# Substitutions at the interface between an antibody Fv and a lipocalin-like protein

The target was a lipocalin-like domain-containing protein from Polynucleobacter.

Target sequence: MLGTWTGMSNSAVSGAGHFHPTEAGKEKAVRFRSVEYVMVIDKEEGRNFVGSIGATNNKHSTDAKRKEVLMGAYAKDMKSGVMVNETGSFTFKLADSKNLEVCYTQVSASPKVASCFEMTKK

Starting Fv: VH: EVQLLESGGGLEQPGGSLRLSCVVSGFTFRKYGMNWVRQAPGKGLEWVAIISDDGEYKYHADSVKGRFTISRDDSKNTLFLQMNNLRAEDTAVYYCTTEPSDEDDTAKSFWGQGTLVTVSS VL: DIVMTQSPLSLPVSPGEPASISCRSTQSLSLQLLYYLDWYLQKPGQSPQLLIYLAADRASGVPDRFSGSGSGTYFTLKISRVEAEDFGVYYCVQTLQYPLTFGQGTKLEIK

Co-folded model of the target and the binder:
């Protein structure tokens, strides 16, 4: 998975939190939203890998401090596996060398996220 | 032009009541969640309450819960704060404000000029 | 409740100098890698005005000398060259969950 991957999320979001820049105060409602992600995988060692992931949803949102460390592991098939960031977890499946299927979950008291989407390699 | 005009502040005794109003113009009021935020003299900002755009969700700070009630009347473009059982620590300038919106390239947040509430014996 | 802590509480600067203000939260402000941290400026005798939302995005009409950065629990507002109209009190606020909570404020004042 070494390299740079991009994709648009397709998410259901719910929780008690105020949700910028969305419908204020609708904490009970499930909202559907998309965020563009950039994932960079820097190093692989056996079945383990490390990189970073960040969002690019705004014209002014470009600096490196918006990135989080991403850690991952392949399943035995070396085509699927898991990743984690600071707040949630991913499952992934390589459809081919340039196409990745991803599902993300964030399960906290608030907010909660469920998302499945595709990423492509640059 | 956007305007948020607070009114209803004044001097009140502890245990008394006041009703604040915020009349809004220059944007589509019913599309925005609305907050009350207060600032005690010489102090920082404290969030008081929020009401959602459809009025279905209301939340109050613990310091005012059970005493204050946020409400809105979309037909009059007006936000309200009913303040009951007032205490000295409720003395502050009260601002009405919108939540930021990203309906364009950048979020906007509109604030009124504030209305002073003084609670003293 | 998420506690927001600003530093410094007072920042004397001369016009033309850079300024930097930090804000820390007691828990992550992340949702889908967007950080729910806004910055406001309250000029003397005025209502607060939004400068930065989602940690790094400038509100409409805000000059590009203002920049926000940070992630997780630590955030910074920077002014590359302080102008006369920039003096006042700066607040961070977390907008991830209720209750919404403000930092204590940082007074930017003429040295």
């Amino acid at each position: 998975m070494l390299g740079t991957w991009t994709g648009m999320s397709n998410s259901a979001v719910s929780g008690a939190g105020h949700f910028h820049p969305t419908e204020a105060g609708k904490e009970k409602a499930v909202r559907f939203r998309s965020v563009e992600y950039v994932m960079v995988i820097d190093k692989e060692e056996g079945r383990n890998f490390v990189g970073s992931i960040g969002a690019t949803n705004n014209k002014h949102s470009t600096d490196a401090k918006r990135k989080e460390v991403l850690m991952g592991a392949y399943a035995k098939d070396m085509k699927s596996g898991v990743m984690v960031n600071e707040t949630g977890s991913f499952t992934f499946k390589l459809a081919d060398s340039k196409n990745l299927e991803v599902c993300y979950t964030q399960v906290s008291a608030s907010p909660k996220v469920a998302s499945c989407f595709e990423m492509t390699k640059k | 032009e956007v305007q948020l005009l607070e009114s209803g502040g004044g001097l009140e005794q502890p245990g008394g009541s006041l009703r604040l109003s915020c009349v809004v113009s220059g944007f589509t009021f019913r599309k925005y969640g609305m907050n009350w935020v207060r600032q005690a003299p010489g102090k920082g900002l404290e969030w008081v309450a929020i009401i959602s755009d459809d009025g279905e969700y209301k939340y109050h700070a613990d310091s005012v819960k059970g005493r204050f009630t946020i409400s809105r009347d979309d037909s009059k473009n007006t936000l309200f704060l009913q303040m009951n059982n007032l205490r000295a620590e409720d003395t502050a300038v009260y601002y009405c404000t919108t939540e930021p919106s990203d309906e364009d390239d950048t979020a906007k947040s509109f604030w009124g000029q504030g209305t002073l509430v003084t609670v003293s014996s | 409740d998420i506690v927001m802590t600003q530093s410094p509480l007072s920042l004397p600067v001369s016009p033309g100098e850079p300024a930097s203000i930090s804000c820390r939260s007691t828990q992550s402000l992340s949702l889908q890698l967007l950080y729910y941290l806004d910055w406001y400026l309250q000029k003397p005798g005025q209502s607060p005005q939004l400068l930065i939302y989602l940690a790094a995005d400038r509100a409409s009409g805000v000059p590009d000398r203002f920049s926000g950065s940070g992630s997780g629990t630590y955030f910074t507002l920077k002014i590359s060259r302080v102008e006369a109209e920039d003096f006042g009190v700066y607040y961070c606020v977390q907008t991830l969950q209720y209750p919404l909570t403000f930092g204590q404020g940082t007074k930017l004042e003429i040295k």

All structures here were predicted, and every change in binding was computed from them, not measured. Numbering runs sequentially along each chain; antibody residues carry a VH or VL label, and all others belong to the target.

The starting design sat with VL CDR-L1 spread across the target. VL Leu31 lay against Val13, Phe19 and Pro111, VL Gln32 hydrogen-bonded to Ser11 and Arg33, and VL Leu33 covered a patch around Tyr37 and Ile53. From the heavy chain, VH Asp54 and VH Asp105 formed salt bridges with Lys26 and Lys59, respectively.

## 1. VL Ser28→Arg / VL Thr95→Tyr

Both original residues were peripheral, VL Ser28 grazing Thr87 and VL Thr95 just reaching His18. Predicted binding stayed about level, so the starting design remained the current lead. The arginine made salt bridges to Glu68 and Glu86, the tyrosine found no stable partner, and the pose shifted. The cost of desolvating those charges, or of the shift, may have offset the new pairing.

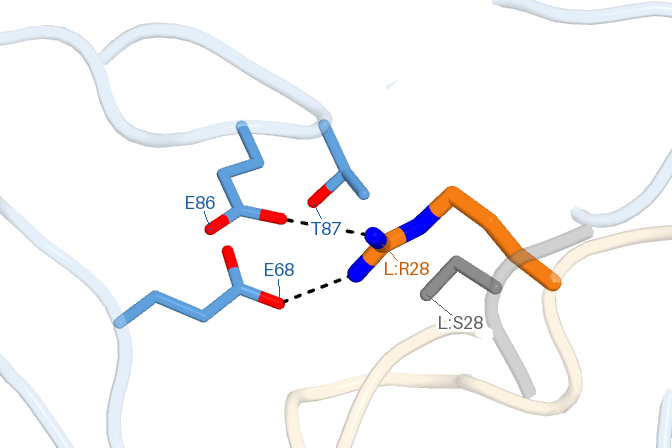
VL Ser28→Arg beside Glu68, Glu86 and Thr87, with the old side chain gray, the new one orange and target residues blue. Only one of the repeated predictions is pictured each time, with dashes for its possible hydrogen bonds; the text follows the consensus of the predictions, so the two can differ.

## 2. VL Tyr98→Met

In CDR-L3, VL Tyr98 rested against His18. Exchanging it for methionine gave a comparable predicted binder, which was not kept. Methionine held no lasting contact, while VL Tyr36 picked up Gly17 and VL Leu54 picked up Asn57. The aromatic contact with His18 therefore looked dispensable.

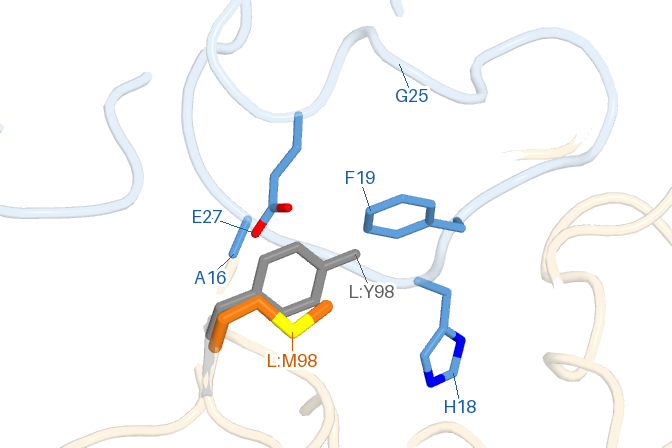
VL Tyr98→Met with target His18, Phe19 and Glu27.

## 3. VH Asp53→Lys / VL Tyr98→Asp

This design reversed the charge of VH Asp53, which had no consistent partner, and replaced the ring beside His18 with an acid. It was neither a better nor a poorer predicted binder, and the current lead stood. The lysine only brushed Thr22 and the aspartate His18, so probably neither charge was engaged enough to matter.

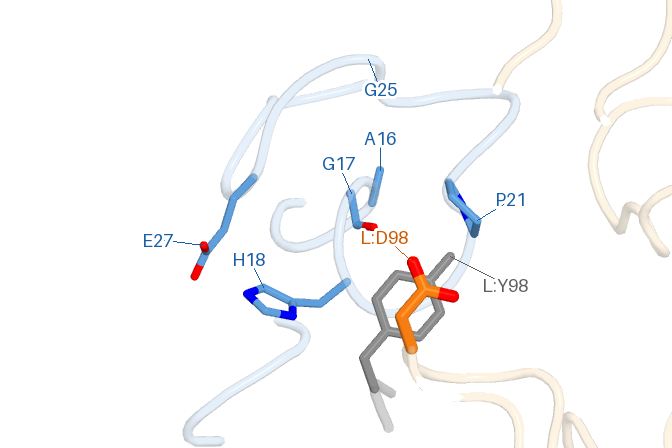
VL Tyr98→Asp with target Gly17, His18 and Glu27.

## 4. VL Leu34→Met / VL Leu54→His / VL Gln97→Val

VL Leu34 lay against Ala55 and Asn57, VL Leu54 made a backbone hydrogen bond to Arg66, and VL Gln97 skimmed Gly17 and Ser110. The prediction hardly moved, and none of the substitutions was carried forward. Methionine kept the leucine's partners, as suits a similar nonpolar chain, while histidine and valine made only glancing contacts. The Arg66 bond and the VL Tyr98 contact with His18 disappeared, apparently at little net cost.

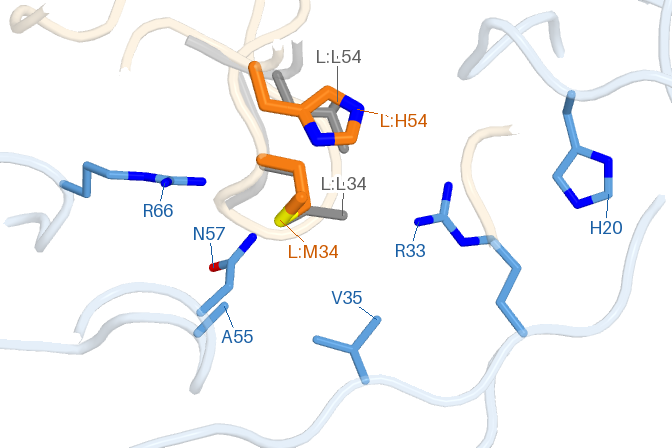
VL Leu34→Met / VL Leu54→His with target Ala55, Asn57 and Arg66.

## 5. VH Tyr57→Ile / VL Gln32→Pro

VH Tyr57 leaned on Lys26 and Lys28, while VL Gln32 bonded to Ser11 and Arg33 and touched Val35 and Val113. The result was a poorer predicted binder and was discarded. No reliable pose emerged from which to read new contacts. Proline lacks glutamine's hydrogen-bonding groups and could have distorted CDR-L1, but losing the tyrosine may also have contributed.

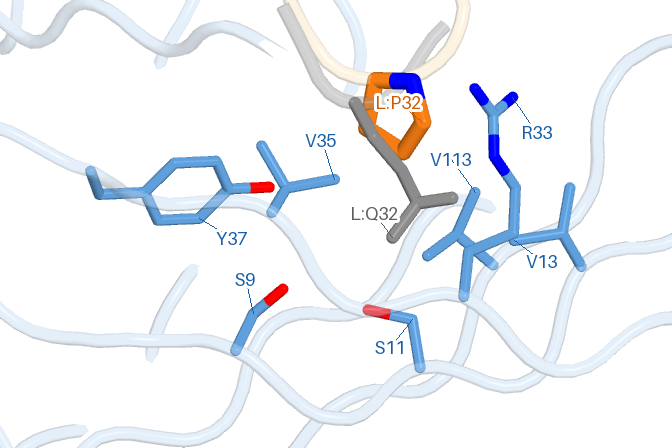
VL Gln32→Pro with target Ser11, Arg33, Val35 and Val113.

## 6. VL Tyr98→Thr

The tyrosine against His18 now gave way to a small, branched, polar residue. This made a better predicted binder, which became the current lead. Threonine had no persistent target contact, though VL Leu34 gained one with Arg66. The contacts did not explain the improvement, and ring removal alone seemed insufficient, since the methionine and aspartate designs had brought no gain.

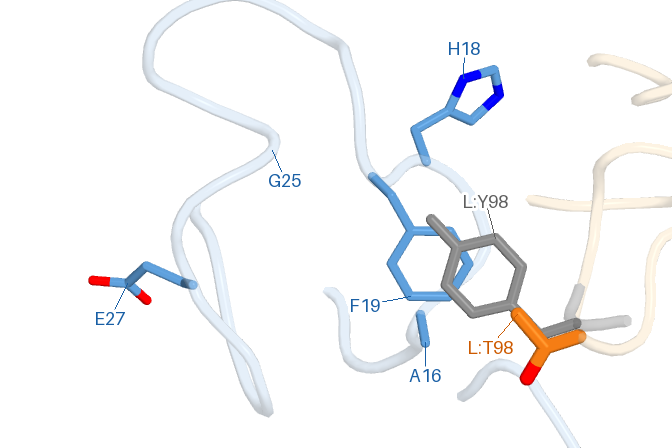
VL Tyr98→Thr with target His18, Phe19 and Glu27.

## 7. VL Leu31→Asn

In the current lead, VL Leu31 nestled against Val13 and Pro111. With asparagine there, the Fv was a far poorer predicted binder, and leucine was retained. The complex could not be placed with confidence. Because the two side chains are similar in size, the likely problem was a polar amide facing a nonpolar patch that could not replace its bonds to water.

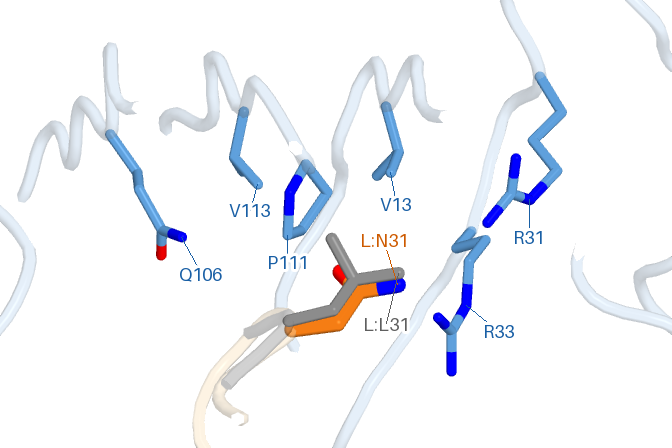
VL Leu31→Asn with target Val13, Pro111 and Val113.

## 8. VH Ser101→Gly / VL Ser30→Ala / VL Gln32→Glu

VH Ser101 touched Pro21, VL Ser30 met Thr87 and made a backbone bond to Gln106, and VL Gln32 hydrogen-bonded to Ser11 and Arg33. Together the substitutions yielded a better predicted binder, and all entered the current lead.

The glutamate formed a salt bridge with Arg33, hydrogen bonds with Ser9, Ser11 and Tyr37, and a backbone bond with Gln106. Alanine preserved the serine's contacts, glycine only grazed His20 and Pro21, and VL Leu31 gained a backbone bond to Arg33. A carboxylate should suit a site lined by hydroxyls and an arginine, although this design alone could not apportion the credit.

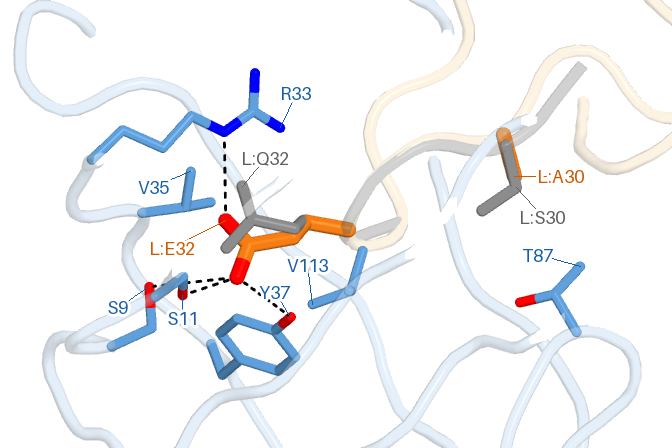
VL Gln32→Glu / VL Ser30→Ala with target Ser9, Ser11, Arg33, Tyr37 and Thr87.

## 9. VL Glu32→Gln

VL Glu32, bonded to Ser9, Ser11, Tyr37 and Arg33, was returned to glutamine. The reversion was a poorer predicted binder, so glutamate stayed. Glutamine still touched the surrounding valines but kept only Ser11 among its polar partners. With shape almost unchanged, this pointed to the carboxylate's charge and hydrogen-bond acceptors as contributors to the preceding gain.

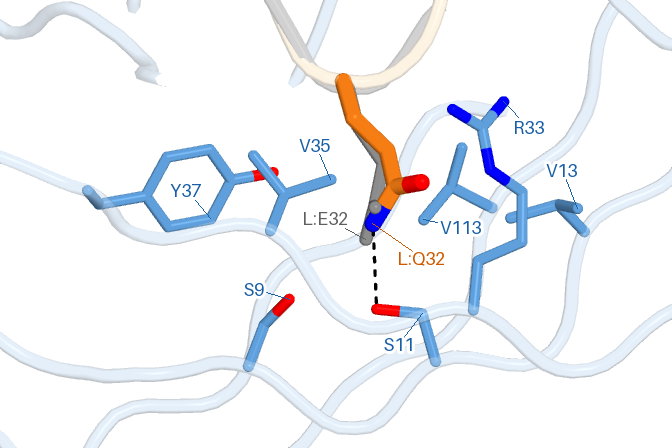
VL Glu32→Gln with target Ser9, Ser11, Arg33 and Tyr37.

## 10. VL Ala30→Ser / VL Leu33→Gly / VL Thr98→Ser

VL Ala30 contacted Thr87 and Gln106, and VL Leu33 covered Tyr37, Ile53, Gly54 and Glu68. VL Thr98 had by now settled against Phe19 and was hydrogen-bonded to Glu27. A much poorer predicted binder resulted, leaving the current lead unchanged.

Each new residue made only marginal contact, and VL Glu32 lost its hold on Tyr37. Removing the leucine side chain plausibly uncovered the hydrophobic patch and loosened the loop, but its effect could not be separated from that of the serines.

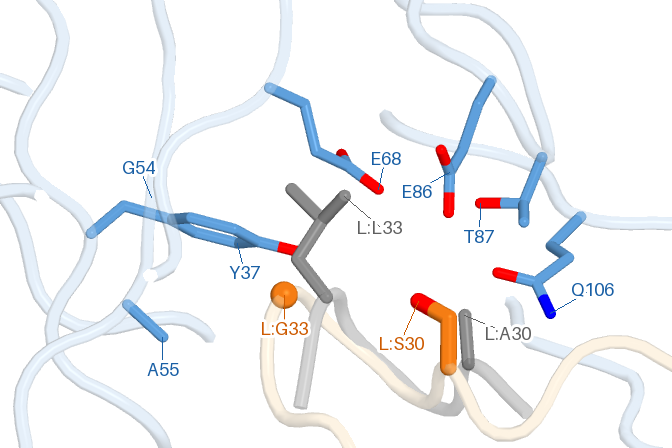
VL Leu33→Gly / VL Ala30→Ser with target Tyr37, Gly54, Glu68, Thr87 and Gln106.

## 11. VH Glu99→Val / VL Ala56→Ser

In CDR-H3, VH Glu99 hydrogen-bonded to the backbone of Phe19 and His20; in CDR-L2, VL Ala56 touched Arg66. This design proved a better predicted binder and took over as the current lead.

Valine fitted against His18, Phe19 and Ala24, while serine had no steady partner. Elsewhere, VL Leu100 reached His18 and VH Asp54 regained its salt bridge to Lys26. A compact nonpolar group may have been cheaper to bury against this target loop than a carboxylate, though neither substitution was tested alone.

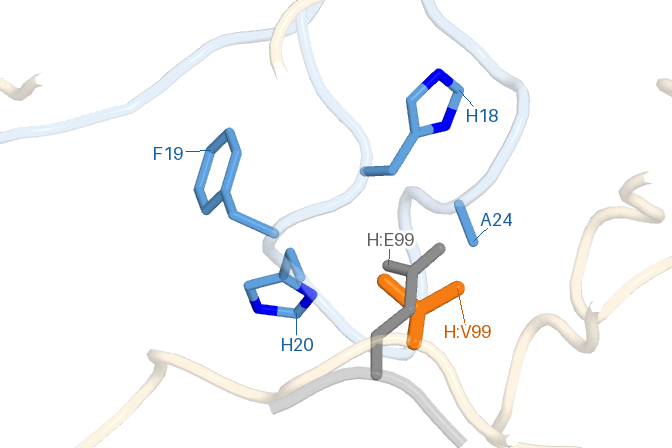
VH Glu99→Val with target His18, Phe19, His20 and Ala24.

## 12. VL Leu31→Asp / VL Tyr36→Lys

VL Leu31 sat among Ala16, Arg33, Pro111 and Val113, and VL Tyr36 lay on Phe19 while bonding to Arg33. Charging both positions produced a far poorer predicted binder, which was dropped.

Aspartate made salt bridges to Arg31 and Arg33, but lysine found no regular partner, and VH Ile50 and VH Val99 came away from His18. The new ion pairs apparently could not compensate for the lost nonpolar contact. That agreed with the asparagine result, although the missing tyrosine could share the blame.

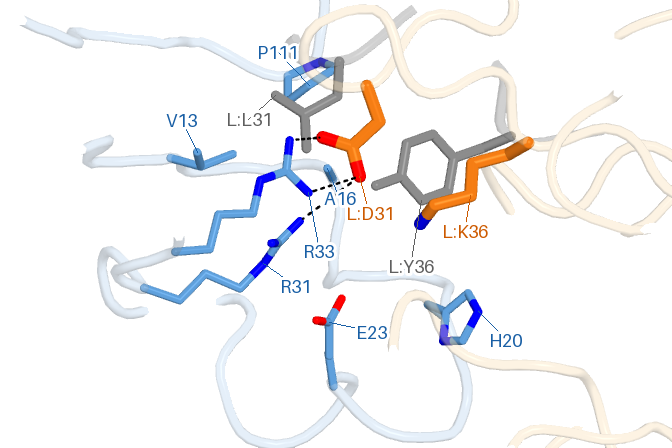
VL Leu31→Asp / VL Tyr36→Lys with target Val13, Arg31, Arg33 and Pro111.

## 13. VL Leu33→Thr

Here the leucine over Tyr37, Ile53, Gly54 and Glu68 was changed on its own. The Fv became a poorer predicted binder, and the current lead held. Threonine hydrogen-bonded to the Ala55 backbone and still touched Glu68, but no longer covered the rest of the patch. Hydrophobic reach seemed worth more here than an added polar bond.

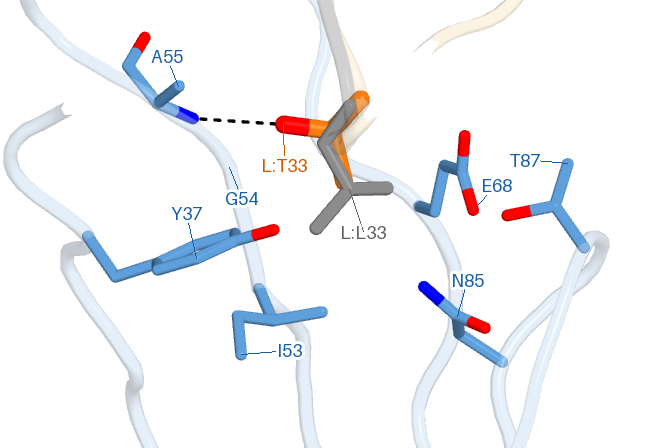
VL Leu33→Thr with target Tyr37, Ile53, Gly54, Ala55 and Glu68.

## 14. VL Thr95→Val

VL Thr95, at the fringe of His18, had its hydroxyl exchanged for a methyl group. Predicted binding was essentially unchanged, and the design was set aside. Valine made no sustained contact, consistent with a peripheral position. VH Asp102 gained a salt bridge to Arg33 without evident net benefit.

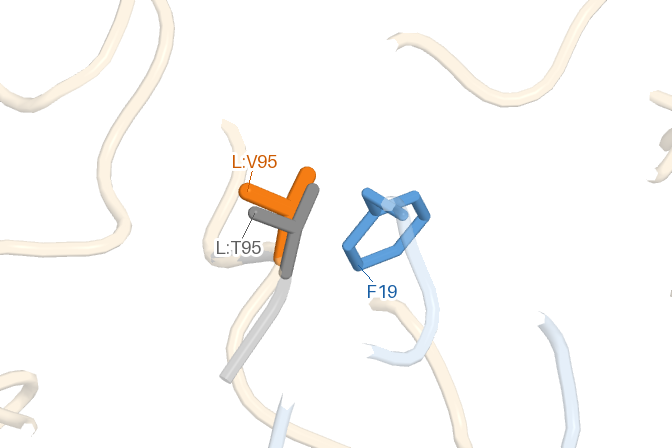
VL Thr95→Val with target Phe19.

## 15. VH Glu103→Asp / VL Thr95→Val

The same valine substitution near His18 was paired with a shortening of VH Glu103, which lay against His20 and hydrogen-bonded to it. The combination was a better predicted binder and became the current lead.

Aspartate lay against Asn57 instead, and valine scarcely reached His18. Along CDR-H3, VH Asp104 met Asn58, VH Thr106 met Pro21, and VH Asp102 paired with Arg33, which VL Leu31 released. Since valine alone had been neutral and had also produced that salt bridge, the shorter acid probably helped by reseating the loop, perhaps in concert with the valine.

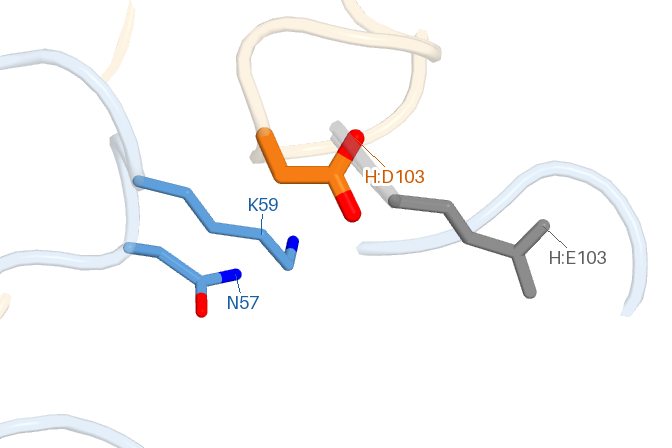
VH Glu103→Asp with target Asn57 and Lys59, the old binder superposed on the new pose.

## The resulting design and what the target favored

Design 15 was the overall best, a far better predicted binder than the start, with a confidently modelled interface. It carried VH Glu99→Val / VH Ser101→Gly / VH Glu103→Asp and VL Ser30→Ala / VL Gln32→Glu / VL Ala56→Ser / VL Thr95→Val / VL Tyr98→Thr.

Final Fv: VH: EVQLLESGGGLEQPGGSLRLSCVVSGFTFRKYGMNWVRQAPGKGLEWVAIISDDGEYKYHADSVKGRFTISRDDSKNTLFLQMNNLRAEDTAVYYCTTVPGDDDDTAKSFWGQGTLVTVSS VL: DIVMTQSPLSLPVSPGEPASISCRSTQSLALELLYYLDWYLQKPGQSPQLLIYLASDRASGVPDRFSGSGSGTYFTLKISRVEAEDFGVYYCVQVLQTPLTFGQGTKLEIK

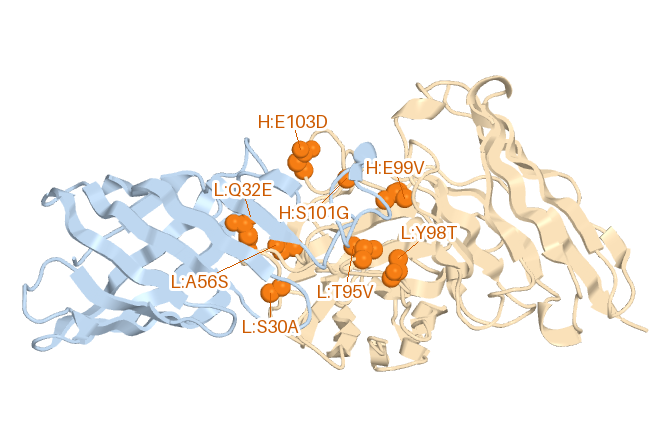
The whole final complex, with the target pale blue, the binder pale orange and side chains that differ from the start as orange spheres.

The predictions most clearly favored an acid flanked by hydrophobic residues in CDR-L1: VL Leu31 against Val13, Pro111 and Val113, VL Glu32 among Ser9, Ser11, Tyr37 and Arg33, and VL Leu33 over Tyr37 and Ile53. Single substitutions supported each choice, as well as VL Thr98, which ended up hydrogen-bonded to Glu27. Less directly, because they arrived with other substitutions, the predictions favored compact, nonpolar VH Val99 against His18 and Ala24, and the short acid VH Asp103 beside Asn57.

The changes to avoid, on these predictions, were making either of those leucines smaller or polar, neutralizing the glutamate between them and, tentatively, putting proline in its place. New salt bridges and hydrogen bonds did not rescue designs that gave up those leucines; added charge was most clearly rewarded where the target offered both a countercharge and hydrogen-bond donors around it.